Interviewer: How does a helix grip a site made largely of loops, where exposed backbone and charged groups lie among prolines and aromatic rings? That is the problem a Legionella HIT domain-containing protein poses for this 93-residue minibinder.

Target: MFCIDDQIKSSSFILGEWALSTVLLKNDASYPWFILVPRKMDIQEIYQLEKSERFLLIEEINQLSLLVSDYFKPDKLNIGALGNIVPQLHIHIVIRRKNDPLWPQGIWQSSMPSIPYPESELKSLLPTLGDLVRAYDKPQSLC

Starting binder: GPEGVRVYFNLLNAARSRAYRAAKQDPDADYDELMELVEQSPEVQALFDEAAAVPDDDRAAADAQLDDLMERLERVLPPIVEAAARLGRRRKR

Predicted complex (target, then binder):
């Protein structure tokens, strides 16, 4: 049975489910930081996905990139799949601004601790982002 | 509405980034204290009130308001962040 790794679950919020991936917001208020987790068993690397799944993954990366760029107006996106701590395949899409804490450095191995979103902020932010994610979801055929 | 929420969170993210960068650069600065003083500033509150009031009916107008509010925030924040850092240094003496 597919499960998202506990470290990803405990450090992020589920925004929605797309055809291949679960869409999450990482609990780090320093950067708007999104994660895609393809819901496939025993996958650690992109090449282990079937060809049709790889096409769907890149489309979902593109969809999330467009959505968050429209919402947050980044100077850049940083997109990466690392997995040195959590081997389960997950794709980071991170909003970067020239005034963010680490610009122009990468954010993957920051020495500064994460800054949790305050609960009062999450009460507005999560429903809003969830609505955006669901609005981009394609209609699915019923079986 | 949704545009007000979007503009508000973009401003909040920018203020947070400034405070976090300041706390990174000054070992005597505390991020939570910096953010508390920033959020309590009447000048910053006024910008956030404007952000929350952005209408939902014209996205291009909302983007222009966001750009304007971001520029004004960038002028207001540095004095506040520096003043908050000085207060933190005094408490540690």
């Amino acid at each position: 049975m597919f499960c998202i790794d506990d470290q990803i679950k405990s450090s992020s919020f589920i925004l929605g489910e797309w055809a291949l991936s679960t869409v999450l917001l990482k609990n780090d208020a320093s950067y708007p930081w999104f994660i895609l987790v393809p819901r496939k068993m025993d996958i650690q690397e992109i090449y282990q996905l079937e060809k049709s799944e790889r096409f769907l993954l890149i489309e979902e990366i593109n969809q999330l990139s467009l959505l968050v760029s429209d919402y947050f107006k980044p100077d850049k996106l940083n997109i990466g799949a690392l997995g040195n701590i959590v081997p389960q395949l997950h794709i980071h899409i991170v909003i970067r601004r020239k005034n963010d804490p680490l610009w122009p450095q990468g954010i993957w191995q920051s020495s500064m601790p994460s800054i949790p979103y305050p609960e009062s902020e999450l009460k507005s932010l999560l429903p809003t982002l969830g609505d955006l994610v669901r609005a981009y979801d394609k209609p699915q055929s019923l079986c | 509405g949704p545009e007000g929420v979007r503009v508000y969170f973009n401003l909040l993210n920018a203020a947070r980034s400034r405070a976090y960068r300041a706390a990174k650069q000054d070992p005597d600065a505390d991020y939570d204290e910096l953010m508390e003083l920033v959020e309590q500033s009447p000048e910053v509150q006024a910008l956030f009130d404007e952000a929350a009031a952005v209408p939902d009916d014209d996205r291009a107008a909302a983007d222009a308001q966001l750009d304007d509010l971001m520029e004004r925030l960038e002028r207001v924040l540095p004095p506040i962040v520096e003043a908050a850092a000085r207060l933190g240094r005094r408490r540690k003496r």

Designer: The binder meets those loops and the neighboring helices mainly through its first helix. Every structure and binding effect we discuss is computed, not measured.

Interviewer: Gain, loss or no change from serine 17 to glutamine, in that first helix?

Designer: A predicted gain. Serine only grazes the target's loops, whereas glutamine hydrogen-bonds to the backbone of target Ser30 and rests against Asp100 and Pro101. Its length probably bridges a gap. This variant becomes the incumbent, the design to beat.

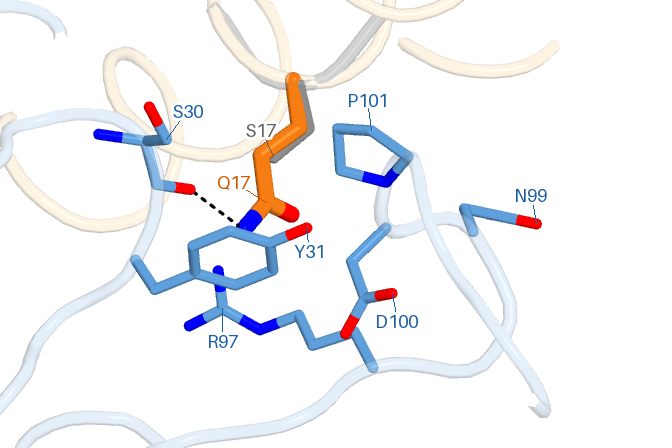
Serine 17 (old, gray) to glutamine (new, orange), with target residues including Ser30 and Pro101 in blue. Throughout, dashed lines are the polar contacts of just the one model drawn; the discussion ignores those that don't recur across predictions.

Interviewer: Should glutamine 17 to alanine be considered a gain-of-binding variant?

Designer: No, it is predicted to lose binding. A methyl group cannot bond to target Ser30 and scarcely reaches Asp100 and Pro101. Glutamine stays.

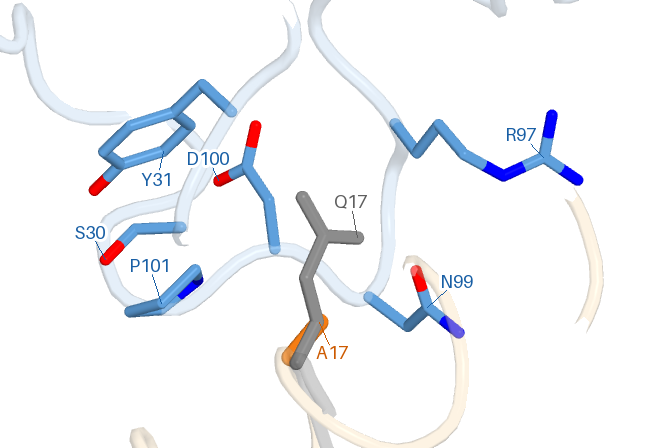
Glutamine 17 to alanine, beside target Ser30, Asp100 and Pro101.

Interviewer: If leucine 12 to arginine and arginine 16 to lysine were the only differences from the incumbent, would binding remain the same?

Designer: No, modelled binding decreases. Both new side chains form salt bridges with target Glu121, but lysine lacks arginine's contact with target Ala29. Neither substitution can be blamed alone, and neither is kept.

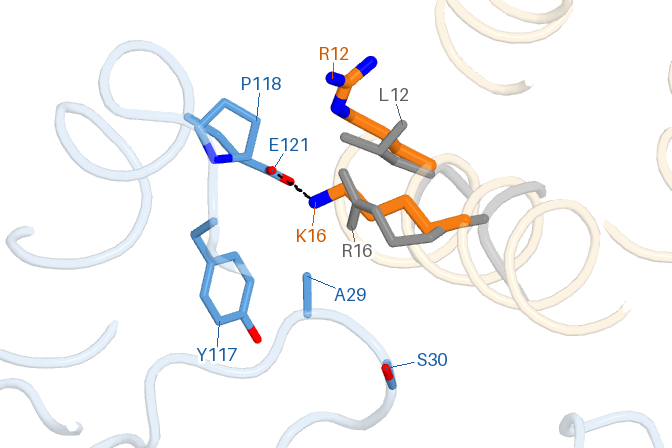
Leucine 12 to arginine and arginine 16 to lysine, near target Ala29 and Glu121.

Interviewer: Would I regret ordering asparagine 13 to threonine with arginine 21 to valine?

Designer: Not really; predicted binding is about unchanged. Threonine still touches target Pro32, and valine Pro101. Hydrogen bonds to target Arg97 and the Asn99 and Asp100 backbone disappear, while binder Val5 settles against target Thr128. The contacts leave this tolerance unexplained. The incumbent stands.

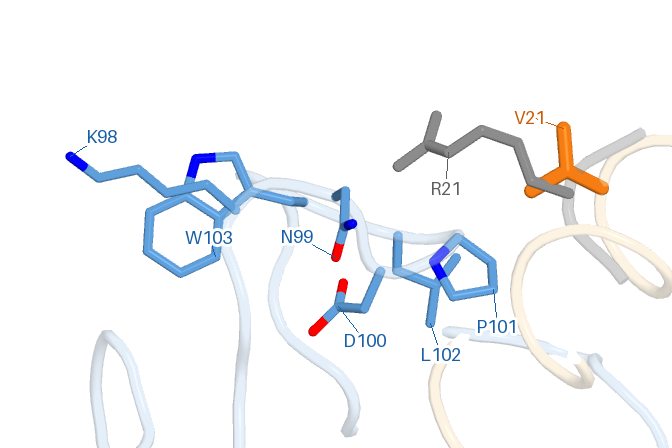
Arginine 21 to valine, beside target Asn99, Asp100 and Pro101.

Interviewer: Should I expect valine 5 to glutamate to boost binding?

Designer: Yes, a boost is predicted. Near the start of helix 1, the incumbent's valine only brushes target Tyr71 and Thr128. The longer glutamate lies against Thr128 and hydrogen-bonds to it. It is carried forward.

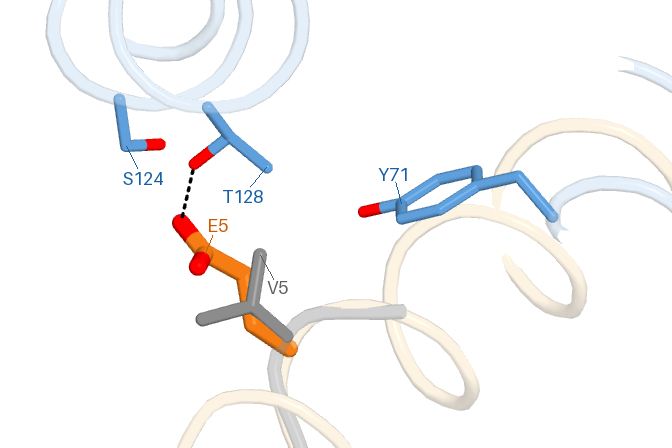
Valine 5 to glutamate, near target Tyr71 and Thr128.

Interviewer: What happens to affinity when glutamine 17 to alanine enters this new incumbent?

Designer: Computed affinity falls. Again the bond to target Ser30 and the close loop contacts go, and binder Arg21 also loses its bond to the target's Asn99 backbone. Glutamine remains.

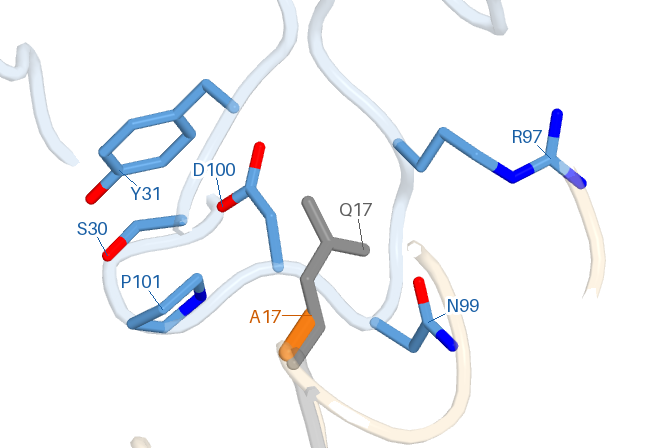
Glutamine 17 to alanine, near target Ser30 and Asn99.

Interviewer: Gain, loss or no change from glutamine 17 to asparagine, with tyrosine 31 to tryptophan in binder helix 2?

Designer: A predicted loss, so both are dropped. Tryptophan touches target Ile115 as tyrosine does. Asparagine meets target Asn99 through Pro101 but misses the Ser30 bond, and binder Arg21 and Lys24 also lose contacts. Shorter reach is a plausible cause, though tryptophan may contribute.

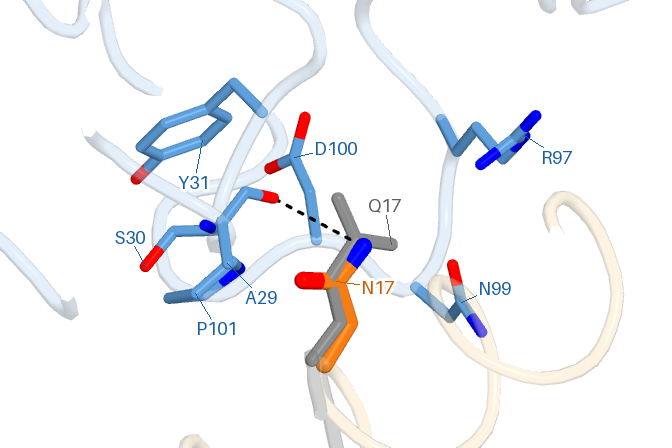
Glutamine 17 to asparagine, beside target Ser30, Asn99 and Pro101.

Interviewer: Does alanine 14 to aspartate with tyrosine 20 to arginine count as a gain-of-binding variant?

Designer: Yes, it gains predicted binding and becomes the incumbent. Alanine has no steady contact, while aspartate hydrogen-bonds to target Asn99. Arginine, with its long stem and polar tip, keeps tyrosine's contacts with target Pro101, Met112 and Ile115 and bonds to Ser30 and the Pro113 backbone. Binder Arg21 and Lys24 gain backbone bonds too, though Lys24 loses packing. The credit belongs to the pair.

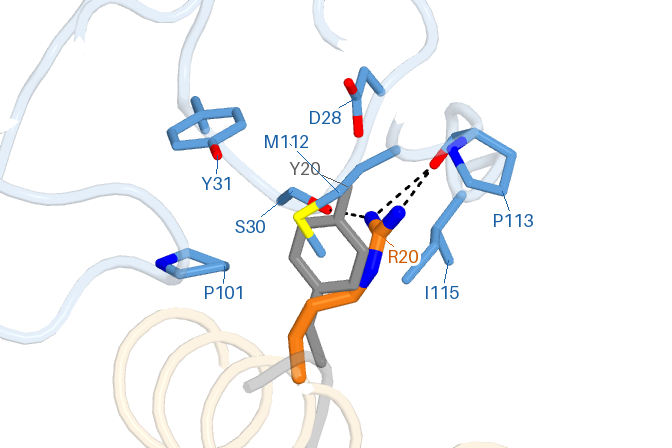
Tyrosine 20 to arginine, among target Ser30, Met112 and Pro113.

Interviewer: With only asparagine 13 to phenylalanine and glutamine 17 to methionine, would binding stay the same?

Designer: No, it is predicted to increase. Asparagine touches target Pro32; phenylalanine adds the target's Ala29, Tyr31, Phe72 and Tyr117. Methionine gives up the backbone bond but nestles among target Ser30, Tyr31, Arg97 and Asn99 through Pro101. Together they probably bury enough surface to outweigh that bond. Both are kept.

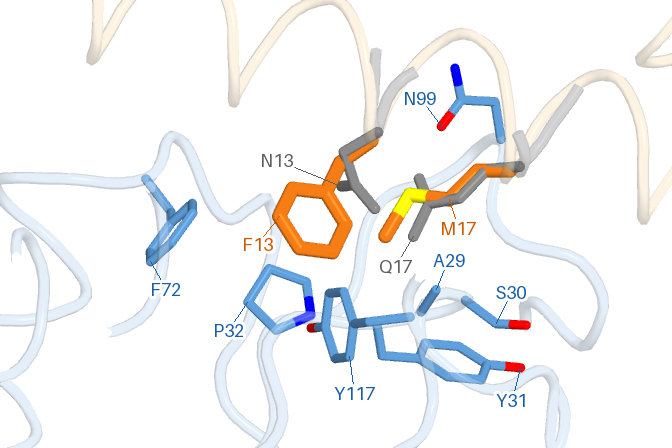
Asparagine 13 to phenylalanine and glutamine 17 to methionine, among target Tyr31, Pro32, Phe72 and Tyr117.

Interviewer: Is lysine 24 to glutamine something I'd regret ordering?

Designer: Not really; modelled binding is much the same. Glutamine keeps the contact with target Met112 and adds a bond to the Pro101 backbone, perhaps merely replacing one to water. Lysine stays.

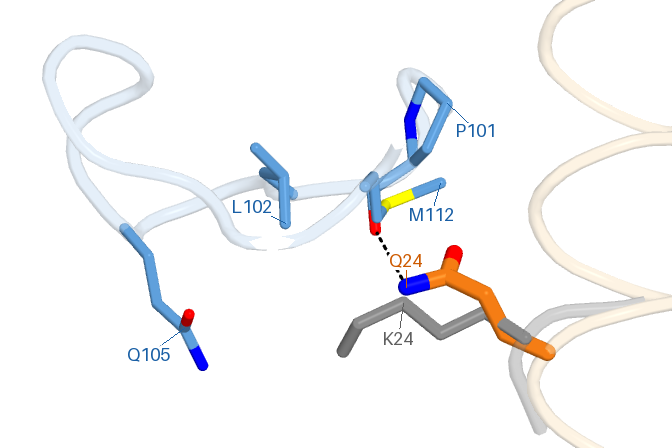
Lysine 24 to glutamine, beside target Pro101 and Met112.

Interviewer: Should I expect a boost from glutamate 5 to leucine?

Designer: No, expect little change in computed binding. Leucine loses the hydrogen bond but still rests on target Thr128, suggesting that reach matters more than the bond. Glutamate remains.

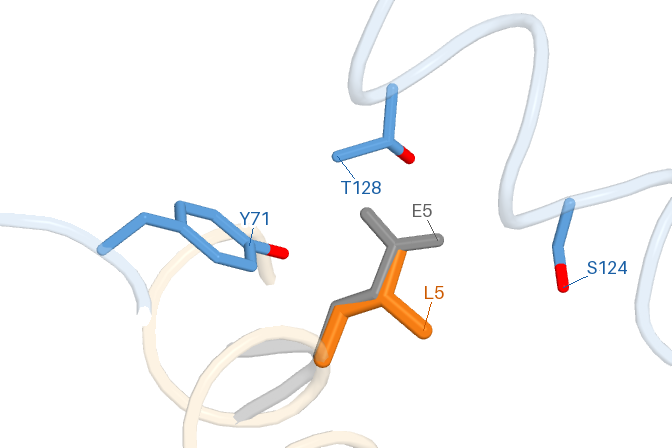
Glutamate 5 to leucine, near target Thr128.

Interviewer: What happens to affinity with arginine 6 to isoleucine?

Designer: Predicted affinity falls. Both side chains lean on target Tyr71, and binder Phe9 and Arg59 even gain interactions, so the contacts do not explain the decline. Arginine is retained.

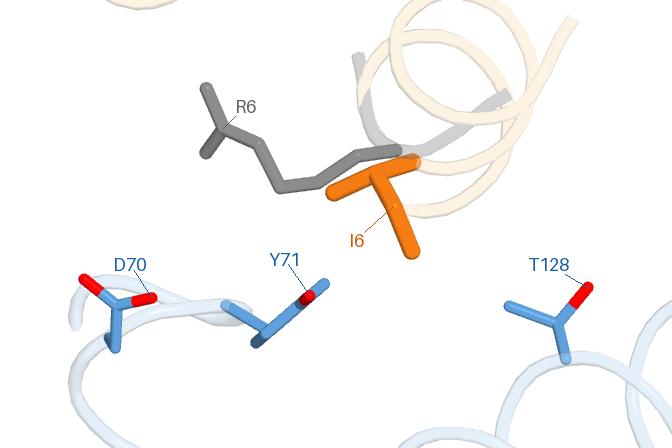
Arginine 6 to isoleucine, beside target Asp70 and Tyr71.

Interviewer: Gain, loss or no change from phenylalanine 13 to tyrosine?

Designer: Essentially no predicted change. The ring keeps the same neighbors, and its hydroxyl bonds to target Tyr117. Ring packing seems to be what counts. Phenylalanine stays.

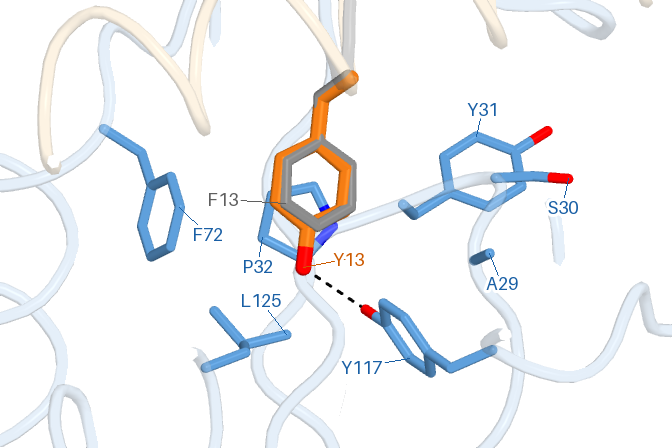
Phenylalanine 13 to tyrosine, among target Pro32, Phe72 and Tyr117.

Interviewer: Is binder tyrosine 31 to phenylalanine, with arginine 59 to glutamine in helix 4, a gain-of-binding variant?

Designer: No, the prediction is neutral. Either ring covers target Ile115, and a hydrogen bond replaces the salt bridge to target Asp70. The incumbent holds.

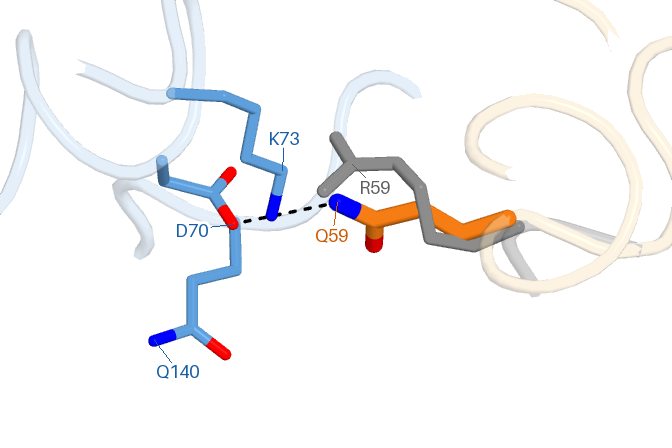
Arginine 59 to glutamine, near target Asp70 and Lys73.

Interviewer: If arginine 21 to lysine were the only difference, would binding remain the same?

Designer: Yes, roughly, in the prediction. Lysine preserves the contacts with target Asn99 and Pro101 and the Asp100 backbone bond. The lost bond to target Trp103 appears dispensable. Arginine stays.

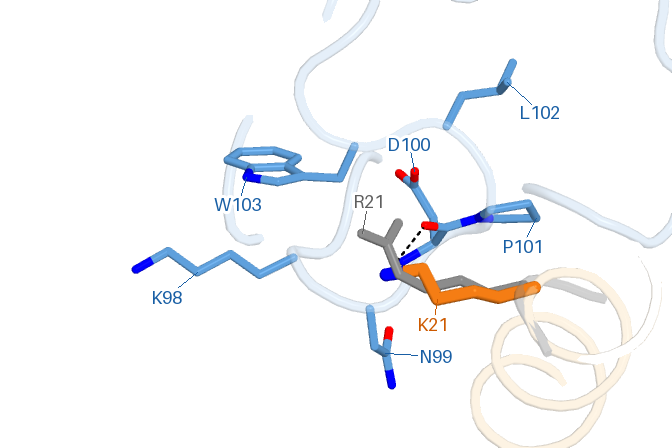
Arginine 21 to lysine, beside target Asp100, Pro101 and Trp103.

Interviewer: Would I regret ordering glutamate 5 to glutamine?

Designer: Not really; expected binding hardly moves. Glutamine touches and hydrogen-bonds to target Thr128 just as glutamate does, so the negative charge seems unnecessary. The incumbent is unchanged.

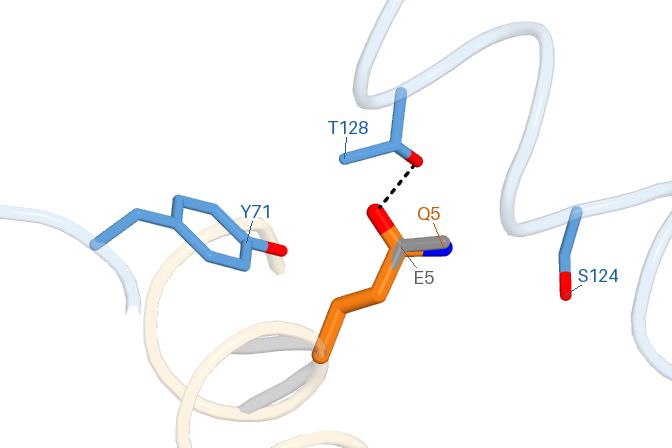
Glutamate 5 to glutamine, near target Ser124 and Thr128.

Interviewer: Which variant is best overall?

Designer: The one carrying Glu5, Phe13, Asp14, Met17 and Arg20. It is predicted to bind far better than the start, with a confidently modelled interface.

Its sequence: GPEGERVYFNLLFDARMRARRAAKQDPDADYDELMELVEQSPEVQALFDEAAAVPDDDRAAADAQLDDLMERLERVLPPIVEAAARLGRRRKR

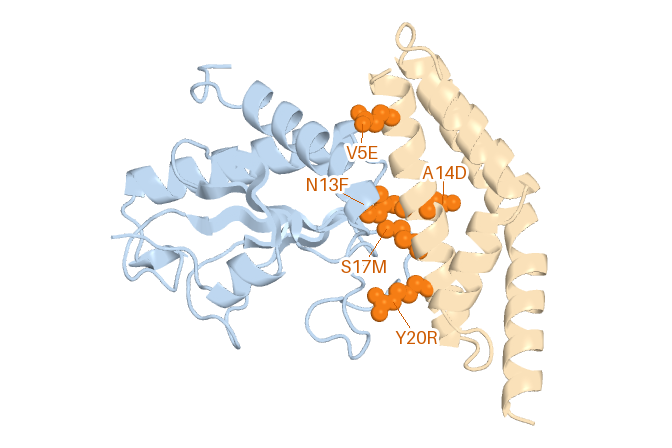
The final complex, with the target pale blue, the binder pale orange and side chains that differ from the start as orange spheres.

Interviewer: So what does this target want from a binder?

Designer: The predictions favor a first helix whose side chains reach well into the loops. At its center, they favor an aromatic ring at binder position 13 together with methionine at 17, and Asp14 together with Arg20 for hydrogen bonding; each pair is supported only as a pair. Position 5 apparently needs to reach target Thr128, which glutamate, glutamine and leucine all do. There is room for lysine at 21, glutamine at 24, or phenylalanine at 31 with glutamine at 59.

They disfavor short side chains at 17, isoleucine in place of Arg6, and trading Leu12 and Arg16 together for arginine and lysine. An extra hydrogen bond or salt bridge does not by itself ensure better predicted binding.